# Mutating a minibinder against a ChsH2 OB-fold protein

The target is a bacterial ChsH2 C-terminal OB-fold domain-containing protein: MSENHIKPMLPDIFTIPRDEKHPPMLLGGYCRHCNAHYFPKPRYCPRCLEPPELKEIGNAGIIHSLTVVRTKPPLGLPQPYSVGYVDLEKGSAGSGLRVFCLFDPESVDHLKIGQKVVLRVGPLGHDGRGDTRLRPYFKPVHENEEG

The starting design is a helical minibinder of 76 residues: GVDDYDFEEALDAAQRLVALDPGNREARILLREFTAYYVLNGGEDEEAQRRYIREAFALLSPRAQRRFIEAARALR

Predicted complex (target, then binder):
């Protein structure tokens, strides 16, 4: 079954990867008047009330905080699952913003604060009607476990 | 009332409240909780979302409740 038929859980949160050469990106808001990024994108800049631009804000970062949730998960997420904040890399494609997201459920035992992670998008859980949806999650990068 | 906000409106209002009053701890906690809920549970079951907003709002001090509503009204 093609993942192209599975819809995102939420609009304007991530790009749909076209292929391996075009990895997914998180989407957020950028206010050019305040020079500020936001995640998720608000309809209006929180400071000046001008509509922000939808903008790619990054797809790689460092785990800032980590929580493993062992109770019954919402919407068909795995048990246990992990969530936390990622500090997105700052650069040509990255905003440096701190964002809240899921981590890879298959990596729950391997996650460490300070670890490098990259964004993935895939079928994960379901919506309130039971339909499978694409969700973003951060997966650890196994470059060098010593850090 | 607060029951009239959808989750995107509630999240926008929380972002504005923090932007206007960055030292307000209740505002920062509200934004964190709404962002976490949106990421995990957003996009479905409007009744469940409104219940979550109502429950989170009820935990705020009366002053924070007024400021949240003021922020939300500014966005309409």

The site has two parts. Binder helix 1 lies along a proline-rich target loop containing Pro40, Pro42, Arg43 and Pro46. Binder helix 2 covers a largely hydrophobic patch on the target's strands, including Tyr85, Phe100 and Leu102, with target Leu10, Ile13 and Phe39 alongside.

All structures and outcomes here are computed, and none has been confirmed by experiment. Mutations are always in the binder, and each variant is built from and compared with the best design so far, called the working design.

## 1. Arg32Tyr

Arg32, in binder helix 2, rests against target Tyr85. When Arg32Tyr is introduced, the complex is predicted to be much weaker. The variant cannot be placed reliably on the target, so there are no new contacts to read. A rigid ring may fit poorly where arginine's flexible chain can bend.

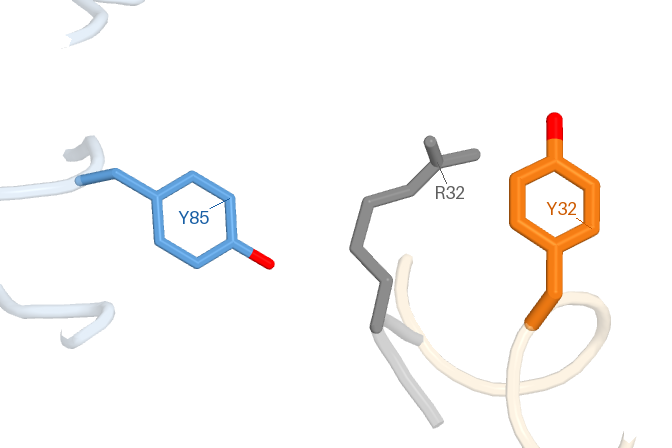
Arg32Tyr laid onto the earlier design's pose near target Tyr85, with the old side chain gray, the new one orange and the target blue. Only one of the repeated predictions is pictured each time, with dashes for its possible hydrogen bonds; the discussion ignores those that don't recur across predictions.

## 2. Gly42Asp/Ala74Arg/Leu75Gly

Binder loop residue Gly42 grazes target Met9 and Leu10. In helix 4, Ala74 brushes target Leu49 and binder Leu75 leans on target Tyr44. Together the mutations render the binder far less potent in the prediction.

Asp42 meets target Met9, Asp127 and Gly128, hydrogen bonding to the Gly128 backbone. Arg74 finds no lasting partner, and Gly75 loses the Tyr44 contact. Repulsion between Asp42 and target Asp127 could contribute, as could the lost packing.

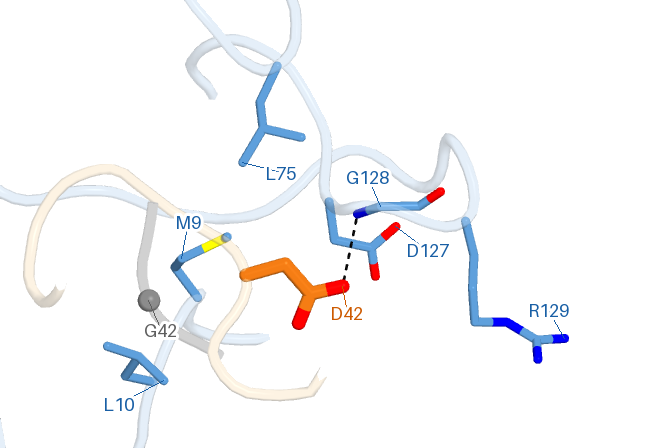
Gly42Asp with target Met9, Leu10, Asp127 and Gly128.

## 3. Asp12Ser/Val39Ala/Leu75Met

Asp12, in helix 1, touches target Pro42 and holds target Arg43 through a salt bridge and a hydrogen bond to its backbone. Binder Val39 and Leu75 contact target Phe100 and Tyr44, respectively. Against the working design, the computed outcome is a large loss. No dependable binding mode emerges. Losing the salt bridge or shrinking Val39 could each be responsible.

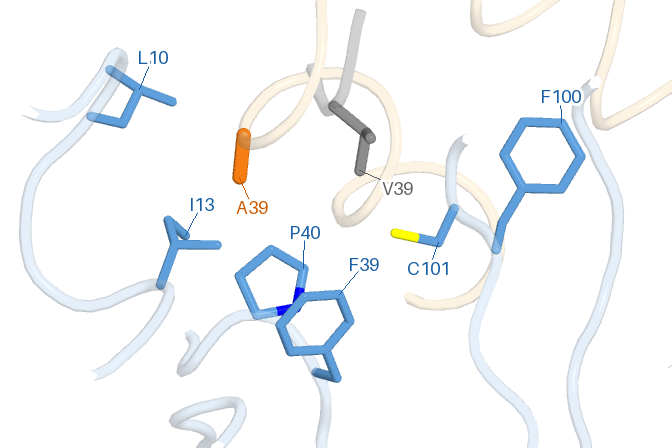
Val39Ala with target Ile13, Phe39 and Phe100.

## 4. Ala19Pro/Leu40Met/Gly42Ala

Binder Ala19 sits on target Pro46, and Gly42 skims target Met9 and Leu10. Binder Leu40 contacts target Val83 and Leu102 and makes a backbone hydrogen bond to target Arg135. After these mutations, predicted affinity falls sharply, and the binder's placement becomes uncertain. Proline may distort helix 1, although its effect cannot be separated from the other two.

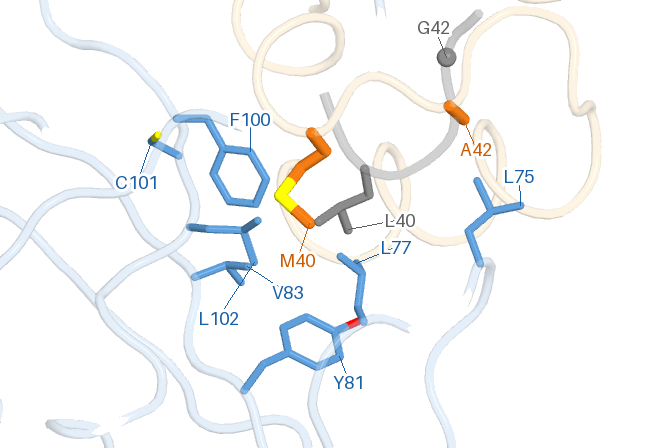
Leu40Met and Gly42Ala with target Leu77, Tyr81, Val83 and Leu102.

## 5. Val39Ser

This mutation puts a small polar residue in helix 2, where valine meets target Phe100. The modelled hold on the target becomes much looser, with no trustworthy pose. Serine probably covers too little of this hydrophobic patch, and burying its hydroxyl without a partner would be costly.

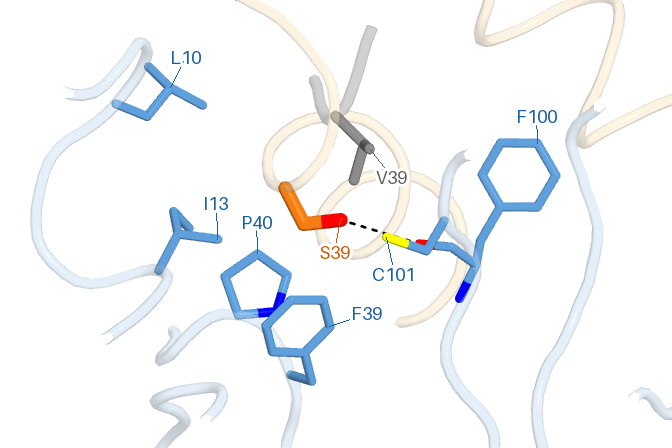
Val39Ser with target Leu10, Ile13, Phe39 and Phe100.

## 6. Gln15Glu

Gln15, in helix 1, hydrogen bonds to the backbone of target Pro40 and lies against target Pro42 and Pro46. The Gln15Glu variant is predicted to bind far worse, and its contacts are unresolved. Glutamate has nearly the same shape, so the likely problem is a negative charge among prolines, facing a carbonyl to which it cannot donate a hydrogen bond.

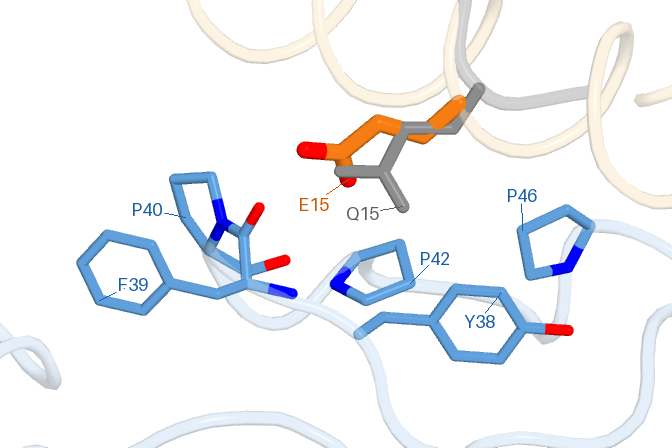
Gln15Glu laid onto the earlier design's pose, with target Pro40, Pro42 and Pro46.

## 7. Asp12Lys/Gly42Glu/Gly43Lys

Binder Asp12 pairs with target Arg43, while both loop glycines lightly touch target Met9. With all three replaced, the modelled complex is much weaker and has no settled geometry. Lys12 would put a positive charge beside that arginine, and removing the glycines may also strain the loop after helix 2.

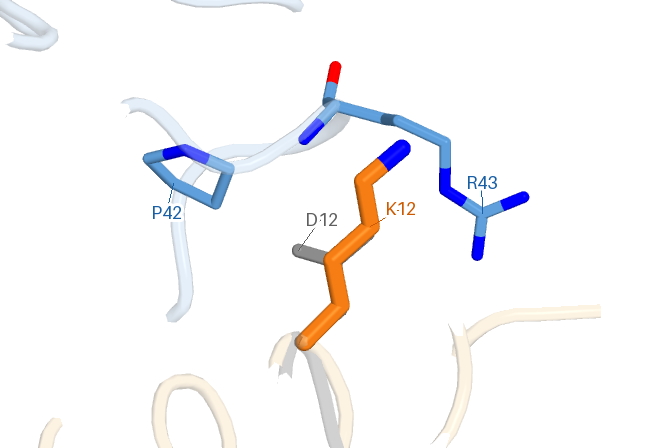
Asp12Lys laid onto the earlier design's pose, with target Pro42 and Arg43.

## 8. Leu40His

Leu40, near the end of helix 2, lies against target Val83 and Leu102. Leu40His leaves predicted potency about the same, and the working design keeps leucine.

His40 loses Val83 but retains Leu102 and the backbone hydrogen bond to target Arg135. Binder Gln15 and Thr35 gain contacts with target Phe39, and Arg32 reaches target Phe100. These may offset the lost packing, and a backbone bond need not depend on a particular side chain.

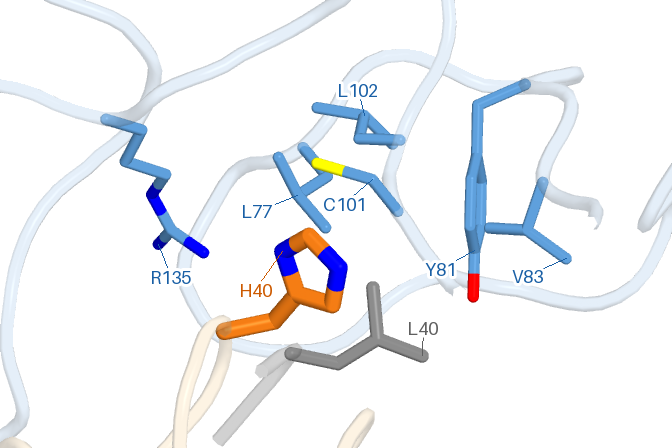
Leu40His with target Val83, Leu102 and Arg135.

## 9. Val39Pro

Proline replaces the valine that faces target Phe100. The predicted result is a large loss relative to the working design, and no convincing complex forms. Proline is nonpolar, but it lacks the amide hydrogen that a helix uses and probably deforms this end of helix 2.

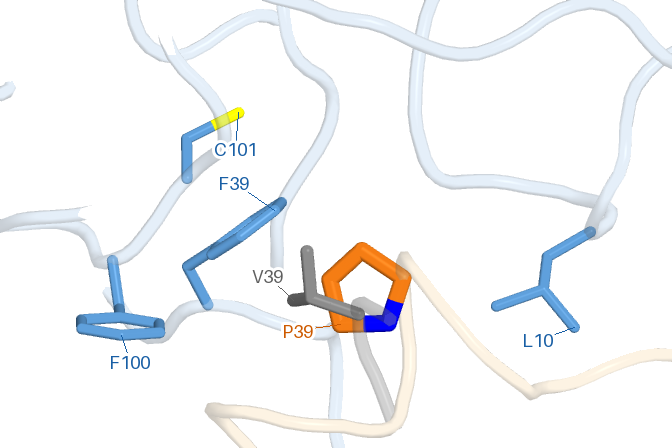
Val39Pro with target Leu10, Phe39, Phe100 and Cys101.

## 10. Tyr38Met

Binder Tyr38 extends from helix 2 to target Leu10 and Pro40. After Tyr38Met, the binder is expected to have much lower affinity. Its new contacts cannot be assigned. Aromatic rings stack well on proline, and a thin, flexible methionine may be a poor substitute for that broad face.

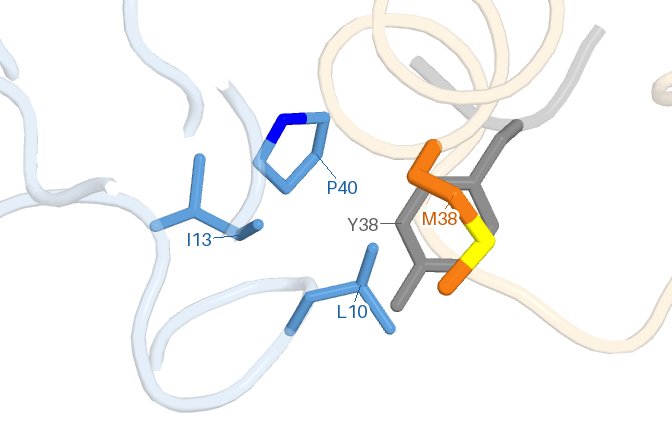
Tyr38Met with target Leu10, Ile13 and Pro40.

## 11. Leu11Glu/Arg16Leu/Ala74Pro

In helix 1, Leu11 covers target Pro40, while Arg16 lies along target Pro46 and Leu49 and hydrogen bonds to the Pro46 backbone. Binder Ala74 just reaches Leu49. The combined effect is a far looser computed hold, without a reliable pose. A charge against Pro40, a lost hydrogen bond and a proline in helix 4 are all plausible causes.

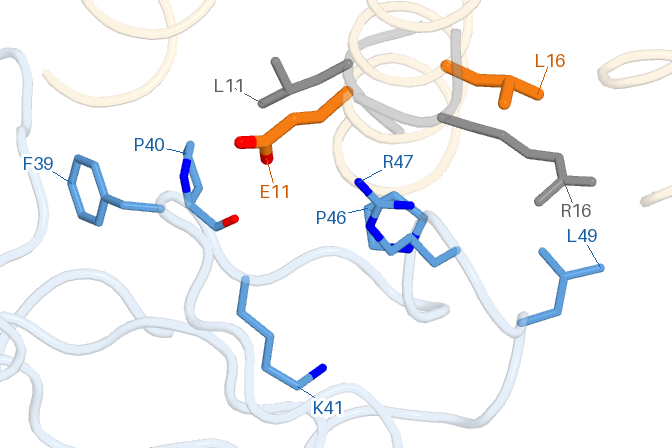
Arg16Leu and Leu11Glu laid onto the earlier design's pose, with target Pro40, Pro46 and Leu49.

## 12. Gly42Asp

Gly42, in light contact with target Met9 and Leu10, now changes alone. This variant binds far worse in the prediction and cannot be positioned with confidence. Gly42Asp is therefore damaging without its companions from variant 2. The acid may be repelled by target Asp127, or the loop may need glycine's backbone freedom.

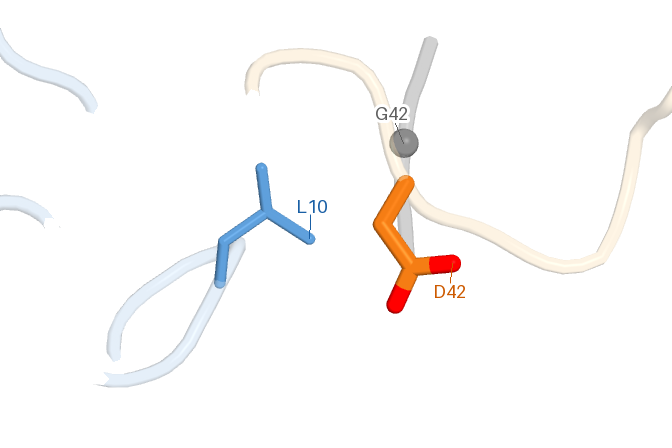
Gly42Asp with target Leu10.

## 13. Asp12Tyr/Arg16Trp/Ala36Leu

Binder Asp12 and Arg16 hydrogen bond to the target backbone at Arg43 and Pro46, and binder Ala36 nestles against target Phe100. When these larger residues are introduced, the predicted complex is much weaker and its arrangement unclear. The aromatics probably disrupt the polar contacts of helix 1, while Leu36 may crowd Phe100.

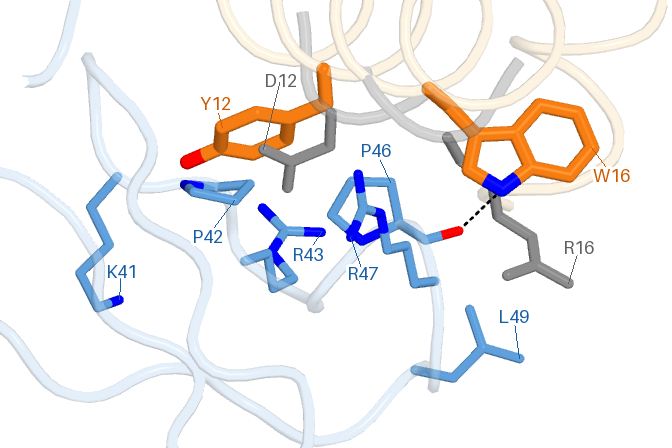
Arg16Trp and Asp12Tyr with target Pro42, Arg43, Pro46 and Leu49.

## 14. Val39Ala

This mutation from variant 3, now on its own, shortens the side chain touching target Phe100. It makes the binder much less potent as modelled, leaving no well-defined pose. Alanine is nonpolar and suits helices, so lost hydrophobic bulk is the simplest explanation, and it fits the serine result too.

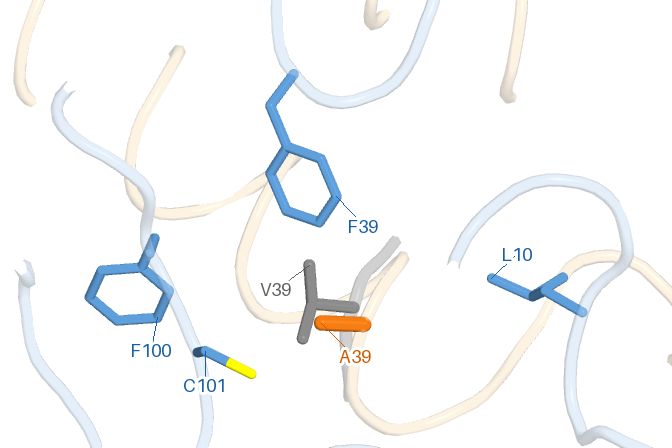
Val39Ala with target Leu10, Phe39, Phe100 and Cys101.

## 15. Ala64Met

Ala64 lies in helix 4 and has no persistent contact with the target. The predicted outcome is a gain, and Ala64Met joins the working design.

Met64 also stays off the target. Binder Arg16 gains a hydrogen bond to the backbone of target Arg47, which binder Ala19 now touches. Meanwhile, Gln15 loses its bond to target Pro40 and Arg32 leaves target Tyr85, so neither contact appears indispensable. These exchanges do not clearly explain the gain, though methionine might alter how the binder's helices pack.

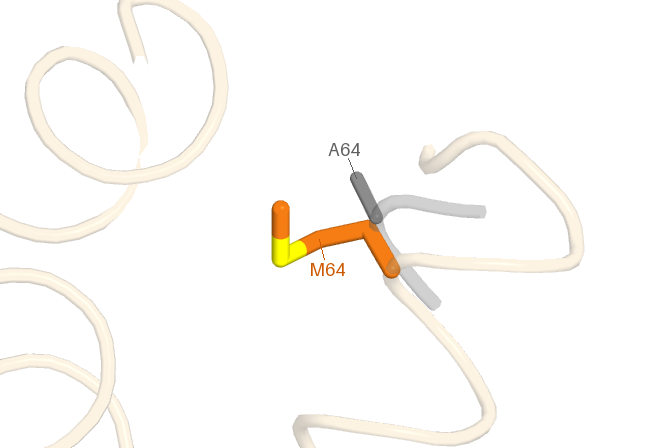
Ala64Met, with no target residue close enough to draw.

## 16. Arg28Lys

Arg28, in helix 2, has no regular partner on the target. After Arg28Lys, expected affinity is about level with the working design, which keeps arginine. Lys28 finds no partner either, consistent with a swap that preserves charge outside the interface.

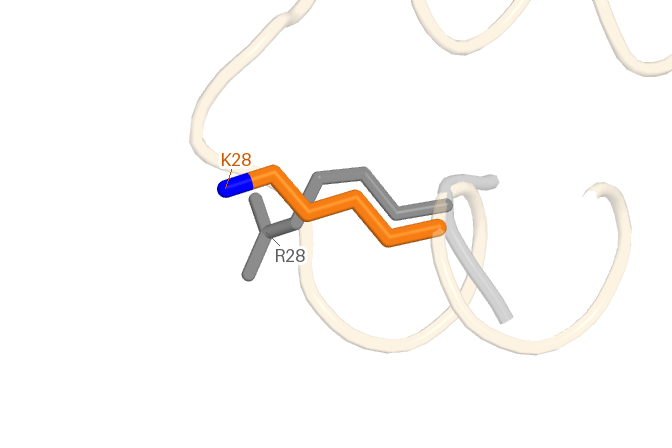
Arg28Lys, with no target residue near enough to show.

## 17. Glu44Asp

Glu44, in the loop after helix 2, rests on target Leu75. Shortening it leaves the modelled hold about unchanged, and the mutation is not kept.

Asp44 makes no sustained target contact. Binder Gln15 regains its bond to target Pro40, while Arg16 and Ala19 release target Arg47 and Leu40 leaves target Val83. The contact with target Leu75 seems to contribute little.

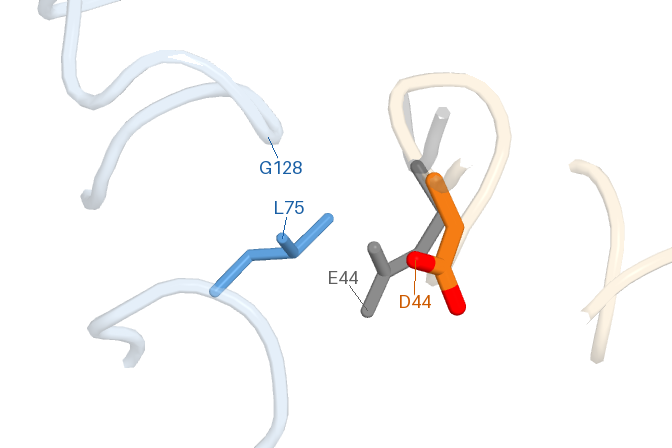
Glu44Asp with target Leu75 and Gly128.

## 18. Val2Ile/Val39Leu/Leu59Ala

Val2, near the binder's N-terminus, and Leu59, in helix 3, do not engage the target. In the working design, Val39 contacts target Phe100 and makes a backbone hydrogen bond to target Arg135. This variant is predicted to bind better, and all three mutations are carried forward.

Leu39 exchanges valine's contacts for target Ile13 and Phe39, while Ile2 and Ala59 remain outside the interface. Binder Asp6 gains a salt bridge to target Arg43, and Gln15 and Ala19 gain hydrogen bonds to target Pro40 and Arg47. Some packing against target Pro42, Arg47 and Val83 is lost. Leucine's longer hydrophobic reach is a plausible explanation, given the losses with smaller residues here, but the gain belongs to the trio.

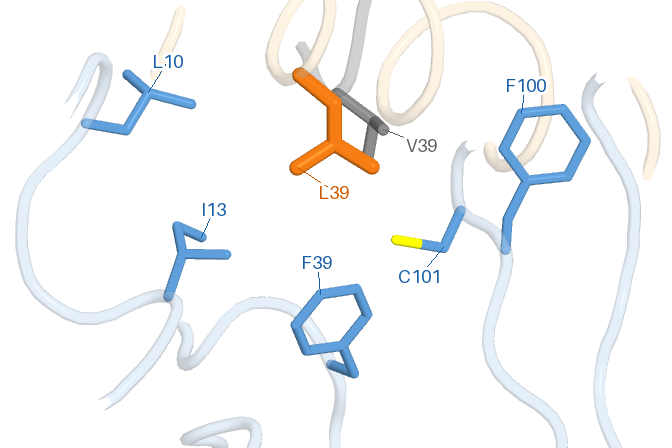
Val39Leu with target Leu10, Ile13, Phe39 and Phe100.

## What this target wants from a binder

The best design overall carries Val2Ile/Val39Leu/Leu59Ala/Ala64Met: GIDDYDFEEALDAAQRLVALDPGNREARILLREFTAYYLLNGGEDEEAQRRYIREAFAALSPRMQRRFIEAARALR

It is predicted to bind far better than the starting design, with a confidently modelled interface.

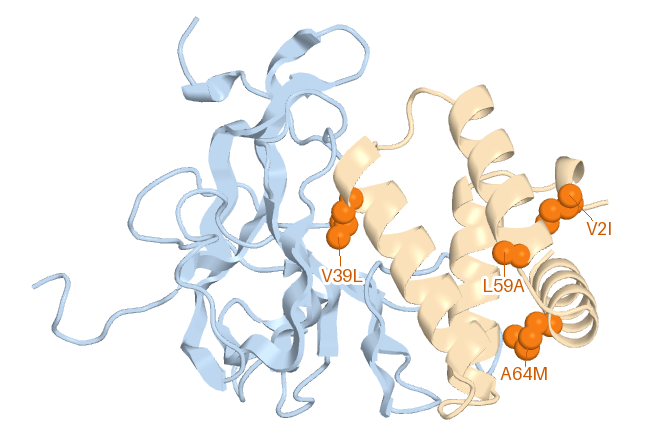
The whole final complex, with the target pale blue, the binder pale orange and the side chains that differ from the start as orange spheres.

Along the target's proline-rich loop, the predictions favor a helix that combines packing with hydrogen bonds to the target backbone. Binder Leu11 and Ala19 cover prolines, Asp12 and nearby Asp6 pair with target Arg43, and Gln15 and Arg16 reach backbone carbonyls. The preference for neutral glutamine over glutamate at position 15 is tested directly, while the other assignments rest on contacts or combined mutations.

On helix 2, they favor an aromatic residue at binder position 38 and a helix-compatible hydrophobe of valine or leucine size at 39. Arginine is preferred to tyrosine at 32, whereas position 40 accepts leucine or histidine. Positions outside the interface also deserve attention, as Ala64Met shows.

The predictions argue against alanine, serine or proline at binder position 39 and against replacing Gly42 with an acid near target Asp127. With less certainty, they also disfavor giving up the charged side chains at binder positions 12 and 16.